The binder covered a surface of Regulator of ribonuclease activity B made of β-strands, a neighboring helix and nearby loops, where acidic side chains lay among aromatic and aliphatic ones. Structures and binding outcomes alike came from a predictive model, and none was measured in a laboratory.

Target sequence: MAYEALLEEQREETRLIIEELLEDGSDPDALYTIEHHLSCNNFDSLEKAAVDAFKLGYEVTEPEELELEDGSTVMCVDILSESALKPELIDAQVEQLVNLVGKYNVDYDGWGTYFEDPDAEDEDDGEEIDDEDDDGVRH

Starting binder, 68 residues: SPRRFLVLPLRFRDPGGRLRRYIFYSAANSTPRKLEIIFLRFLRRNNITDPERIAELRRQFEEQLRQQ

Computed backbone of the complex, before any changes:
């Protein structure tokens, strides 16, 4: 029950997030780097999950140890794919990786991706009274 | 209504100088600890080490969390 309910909840949220991105004018057919975040207190378990992900065709970052604000540590790794930002493709990746980490008691923390800022070349937001010389410097 | 997942857009300048957004989608069982992990990994993935830049991004991150 908890496993299946978690996956269904993930599918619902994935759809909502992608709909929001499409309403912002993002190109759903472009390829995005999808970063799936895994963590575990046990390095051996995390490494096994990463090896399995690599065998499935994902790019795997170098595992790293993070020190949190409370002084504790955690082992982390990112699992990367190049994917169109389509619900069915993202859902398939999430399901695959959630099943994978379940074998080793590794946490699936979620996924993220990068977007070009649609306002980067304009940068006219926030200009109200600006008579400085930086008007002509944009990228 | 309360969100069961977090969508955390962080606006930052990447190493190549382009202004970009990183959008993170957190699973339903996210905790403050998991969110801290994600933020620290984002900083390391993007080579963000300047304390003033980190402080600005942390402020964005905390503001996004307050909008729950």

At the start, the binder's second strand paired with the target backbone between W111 and D117. Its first helix lay across the target's L66, L68 and V74, while its opening loop and first strand met the target helix bearing E9, E13 and I17. Each design made a single substitution in the current lead, initially this starting binder, and was compared with that lead.

R44N, in the binder's first helix, left predicted binding about the same. The arginine had formed a salt bridge with target E64 and rested against target L66. Asparagine kept hold of E64 through a hydrogen bond, suggesting that a neutral polar group could serve here. The lead was unchanged.

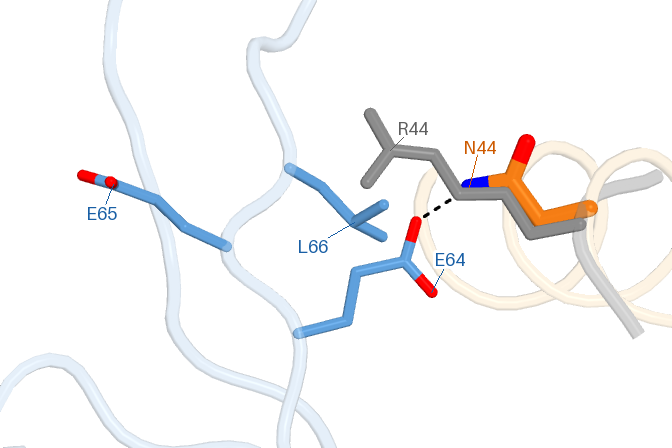
R44N beside target E64 and L66, with the old side chain gray, the new one orange and target residues blue. These views use one predicted model apiece and draw its polar contacts as dashes; some don't hold up in repeat predictions, and the text doesn't count them.

V7I, in the first strand, came out level with the current lead in the prediction and was not kept. Valine had touched target I17, whereas isoleucine only grazed target E20. Binder L40 gained contact with target L68, but the added methyl group brought no net benefit.

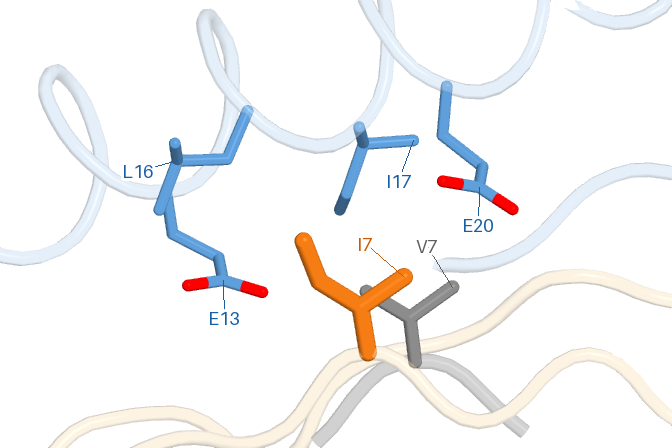
V7I with target E13, L16, I17 and E20.

The first-helix substitution L40V made no appreciable difference to the score and was set aside. Leucine had only skimmed target L66, E67 and L68. The shorter valine settled against L66, while binder R41 lost contact with target C76, so one small contact may have offset another.

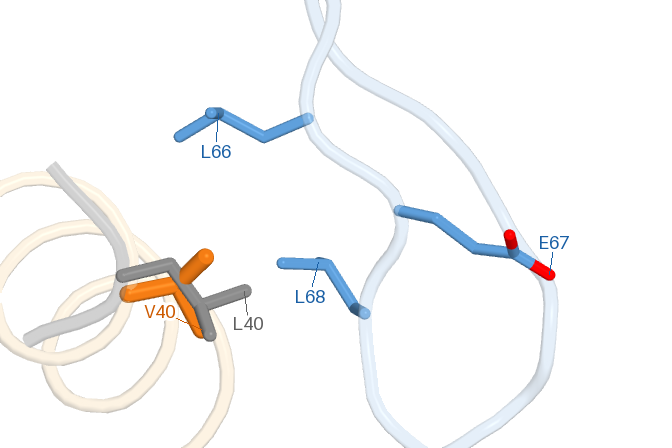
L40V near target L66, E67 and L68.

With V7Y, predicted binding again held steady, and the lead stayed. Tyrosine retained valine's contact with target I17, reached target E20 and L21, and hydrogen-bonded to target D24. A larger footprint did not by itself make a better design.

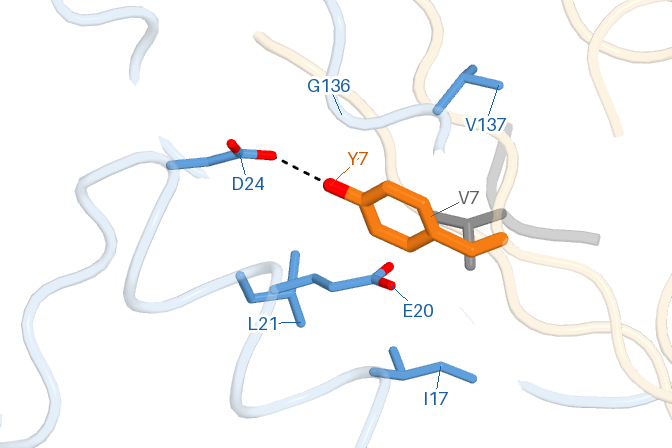
V7Y with target I17, E20, L21 and D24.

R33A, in the first helix, tied with the current lead in the prediction and was not adopted. Arginine had engaged target L68, D70 and S72 through packing, a salt bridge and a hydrogen bond, respectively, whereas alanine just brushed L68. A new salt bridge from binder K34 to target D107 may have helped to compensate.

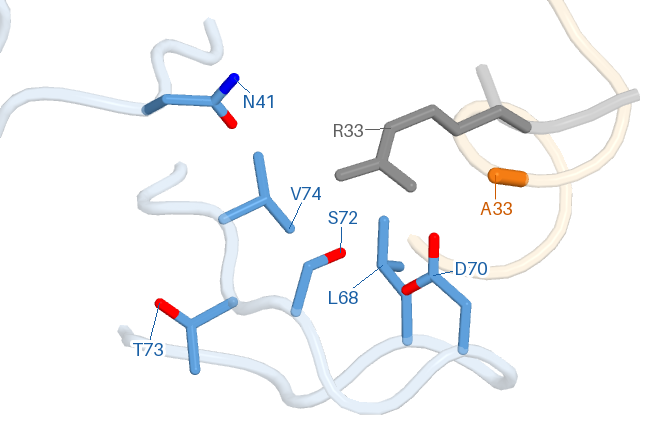
R33A near target L68, D70, S72 and V74.

R41E reversed a charge in the same helix, with essentially no effect on predicted binding. Arginine had lain against target L66 and C76 and paired with target D78. Glutamate hydrogen-bonded to target H37 but sat near the like charge of D78. A new salt bridge between binder R3 and target E20 may have softened that cost. The lead kept its arginine.

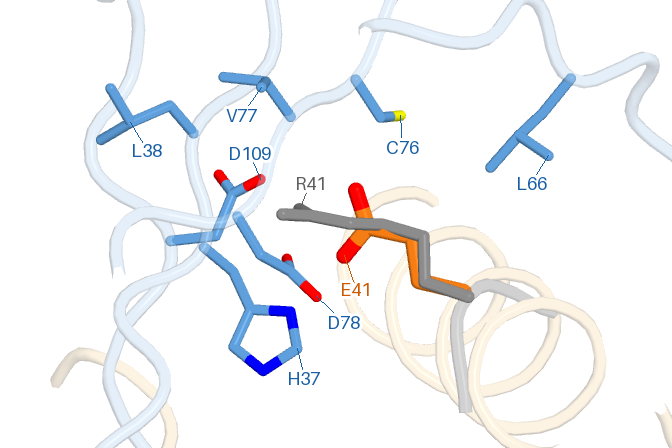
R41E among target H37, L66, C76 and D78.

R21E, in the second strand, was predicted to improve binding and became the current lead. Both residues made the same backbone hydrogen bond to target F115, so the glutamate side chain offered no direct explanation. Elsewhere, binder S26 gained a hydrogen bond to the backbone of target D109, and binder L40 met target L68. The benefit may have been indirect, perhaps through how the arginine-rich binder held its strand.

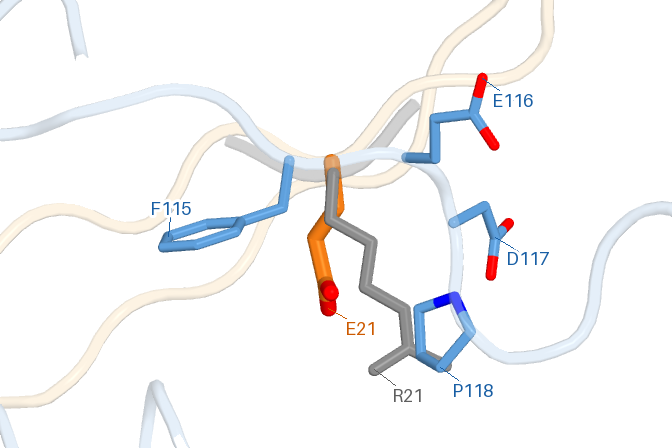
R21E alongside target F115, E116, D117 and P118.

F24K, also in the second strand, came out far behind in the prediction and was dropped. Phenylalanine had covered target H37, G110 and W111, while lysine made only glancing contacts. Backbone hydrogen bonds from binder L19 and E21 to target D117 and F115 also disappeared. The flat ring probably seated the strand, since glycine leaves room for a partner to lie close against a sheet.

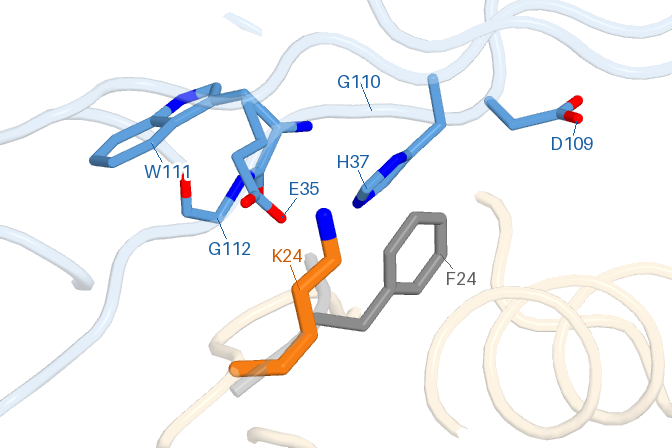
F24K with target H37, D109, G110 and W111.

At the next strand position, Y25G scored about as well as the current lead, which was retained. Tyrosine's packing against target I17 and W111 vanished, as did bonds from binder R11 and L19 to target D117, but glycine preserved the backbone hydrogen bond to W111. This ring apparently mattered less than its neighbor.

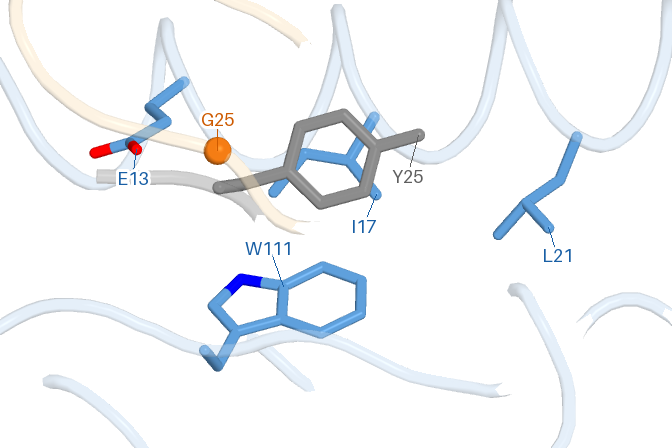
Y25G near target I17, L21 and W111.

R20N, in the second strand, was predicted to bind worse and was discarded. Arginine had only lightly touched target Y114 through D117, and asparagine made no lasting contact. The binder moved, breaking the contact of its F12 with target Y114 and the salt bridge of its R11 with target D117. The arginine may have helped position the binder more than its sparse contacts suggested.

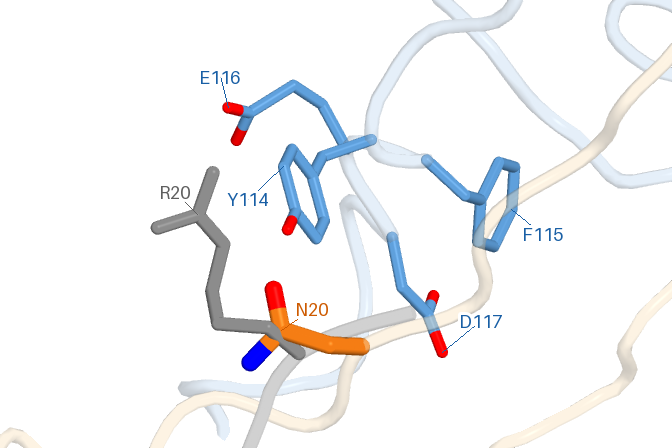
R20N beside target Y114, F115, E116 and D117.

P9K, in the first strand, came out far ahead in the prediction and joined R21E in the current lead. Neither proline nor lysine touched the target consistently. Elsewhere, binder F5, F24 and A27 gained contacts with target E9, D109 and Y108, respectively, although some others were lost. Proline lacks a backbone NH and suits β-strands poorly, so its removal may have regularized the strand. Added positive charge might also have suited the acidic target.

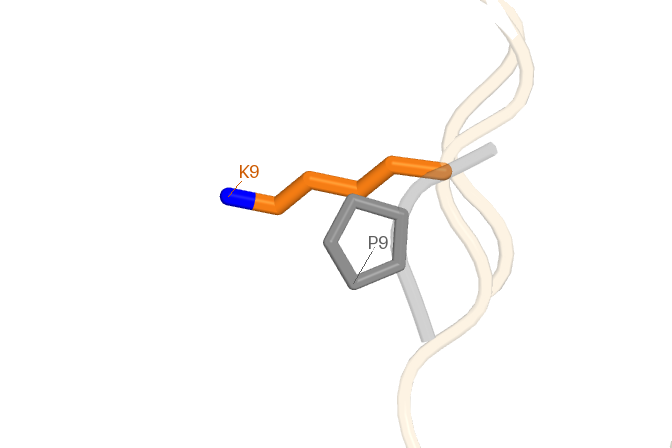
P9K, with no target residue close enough to be drawn.

I23V, in the second strand, was inferior by the score and went no further. Valine kept both the backbone hydrogen bond to target T113 and the packing against target F115. The contacts did not explain the decline, though a side chain one carbon smaller may have fitted less snugly.

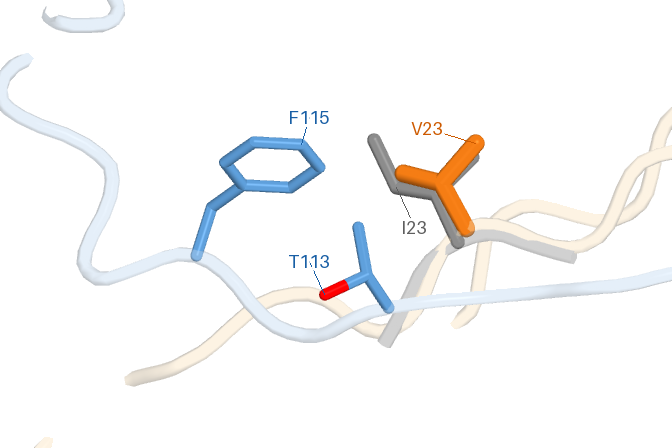
I23V against target T113 and F115.

E56D, in the second helix, was predicted to impair binding and was rejected. Neither residue had a persistent target contact, yet the contacts gained with P9K by binder F5, F24 and A27 were lost. Aspartate favors helices less than glutamate does, so the effect may have passed through the binder's fold.

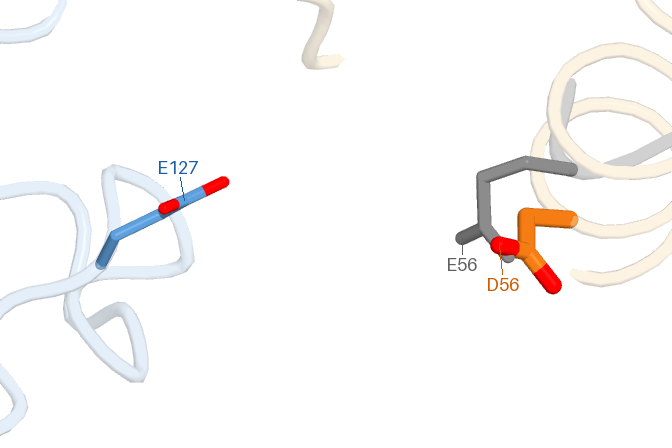
E56D with target E127.

R44Y, in the first helix, neither gained nor lost ground in the prediction, leaving the lead in place. Tyrosine gave up the salt bridge to target E64 and contact with target L66, but leaned on E64 and hydrogen-bonded to target E62. As with asparagine, a neutral hydrogen-bonding side chain seemed sufficient.

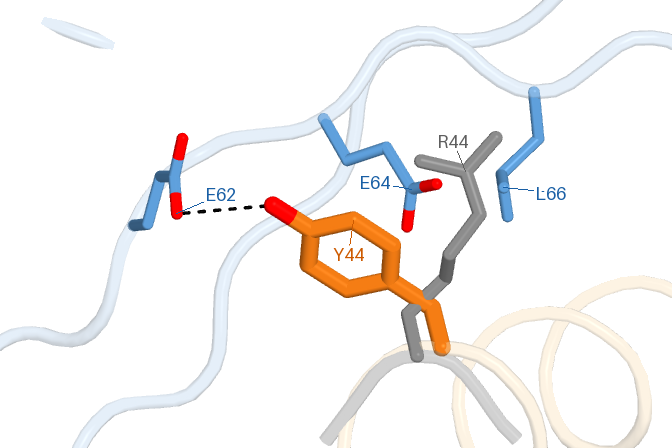
R44Y near target E62, E64 and L66.

The first-strand substitution F12K was predicted to bind far worse and was not carried forward. Phenylalanine had rested against target Y114, but lysine found no stable partner. The binder shifted, and its R11 lost the salt bridge to target D117. The aromatic contact probably helped anchor this end of the interface in a way that positive charge could not.

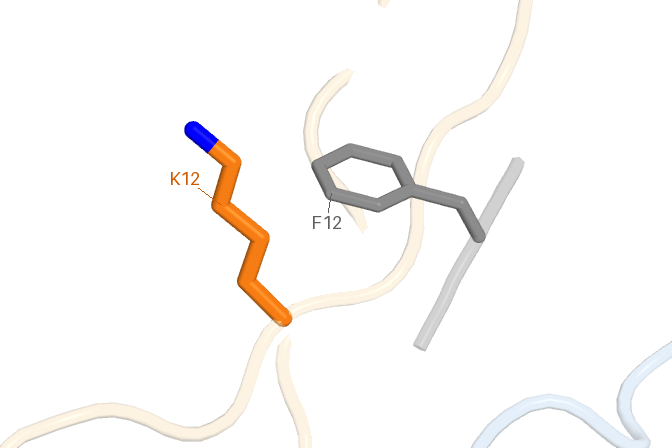
F12K, with the old binder laid onto the new pose and no target residue close enough to be drawn.

R4M, in the opening loop, fell behind the current lead in the prediction and was abandoned. Arginine had formed a salt bridge with target E9, while methionine held no regular contact. The salt bridge from binder K34 to target D107 also went. A nonpolar side chain was probably a poor match for the acidic face of the target helix.

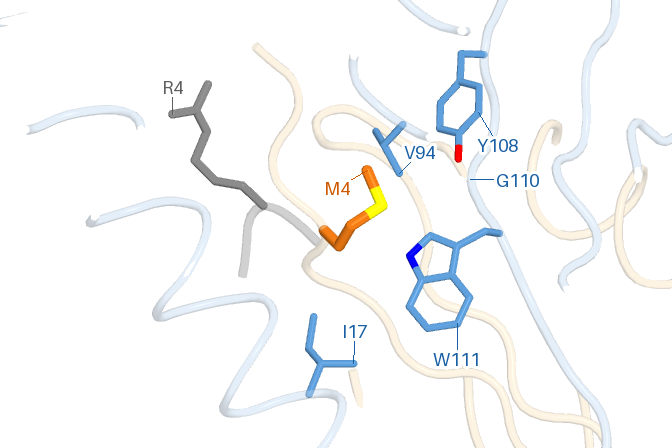
R4M, with the old binder laid onto the new pose, shown with target I17, Y108, G110 and W111.

For F5I, in the same loop, the score was inferior, and the lead kept phenylalanine. The ring had spanned target E9, Q10 and E13, whereas isoleucine reached only Q10 and E13. A broad ring may have covered the nonpolar stems of these side chains better than a branched group could.

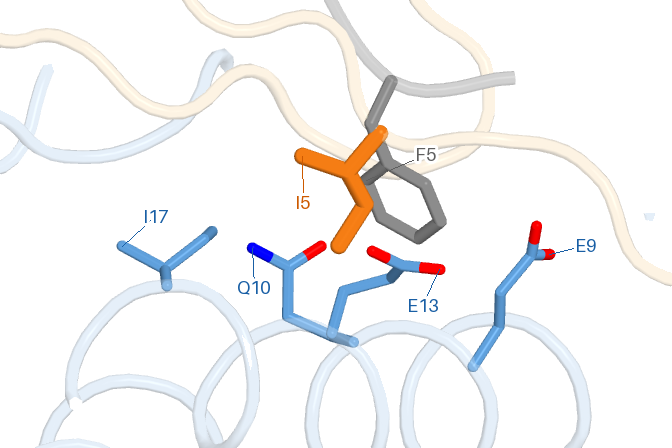
F5I against target E9, Q10, E13 and I17.

R20V, in the second strand, was predicted to impair binding severely and was dropped. In the current lead, arginine lay along target E116, but valine touched target Y114 instead. The binder was displaced, and its I23 and F24 lost contact with target F115 and D109. Together with R20N, this suggested that length, positive charge or both helped hold the strand in place.

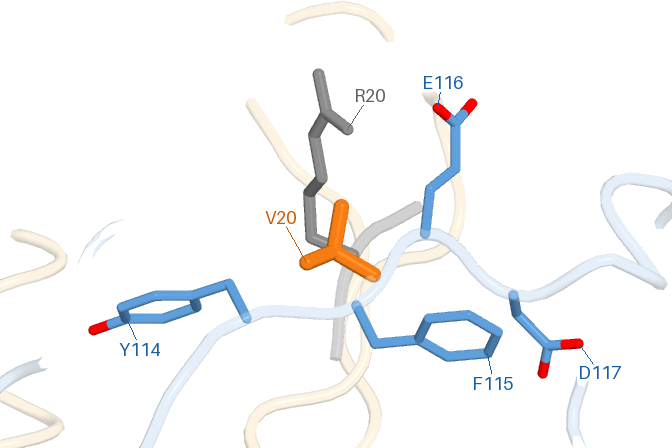
R20V beside target Y114, F115, E116 and D117.

R4S, in the opening loop, matched the current lead in the prediction without replacing it. Serine exchanged the salt bridge to target E9 for hydrogen bonds to target E9 and E13. Set beside R4M, this implied that a polar link to the helix mattered more than a positive charge.

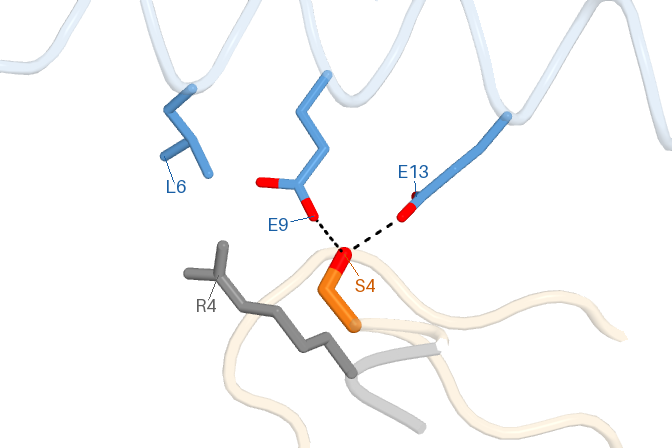
R4S near target L6, E9 and E13.

The best design overall carried R21E and P9K. It came out far ahead of the starting binder in the prediction, and its interface was modelled with confidence.

Final binder sequence: SPRRFLVLKLRFRDPGGRLREYIFYSAANSTPRKLEIIFLRFLRRNNITDPERIAELRRQFEEQLRQQ

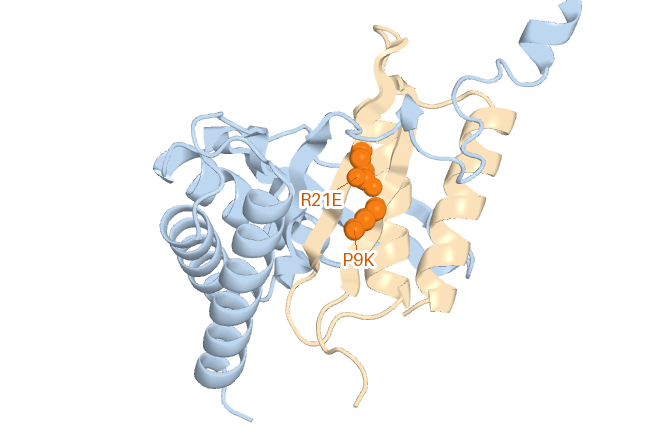
The final complex, with the target pale blue, the binder pale orange and the side chains that differ from the start as orange spheres.

For this target, the predictions favored a binder strand paired with the target backbone from W111 to D117 and supported by well-fitting side chains. At binder position 24 they favored an aromatic ring over target H37, G110 and W111, and at position 12 another against target Y114. They also preferred isoleucine at binder position 23 against target F115, the long, basic arginine at position 20 beside target E116, and phenylalanine at position 5 along the target helix. Binder position 4 did best with a side chain able to bond to target E9, whether charged or neutral.

Both predicted gains came from binder side chains with no steady target contact of their own, lysine replacing proline at position 9 and glutamate replacing arginine at position 21. Binder positions 7, 25, 33, 40, 41 and 44 tolerated the substitutions tried, without benefit. The predictions argued against shortening binder residues 20, 23 or 56, putting methionine at 4 or isoleucine at 5, and trading the rings at 12 and 24 for lysine, however acidic the target.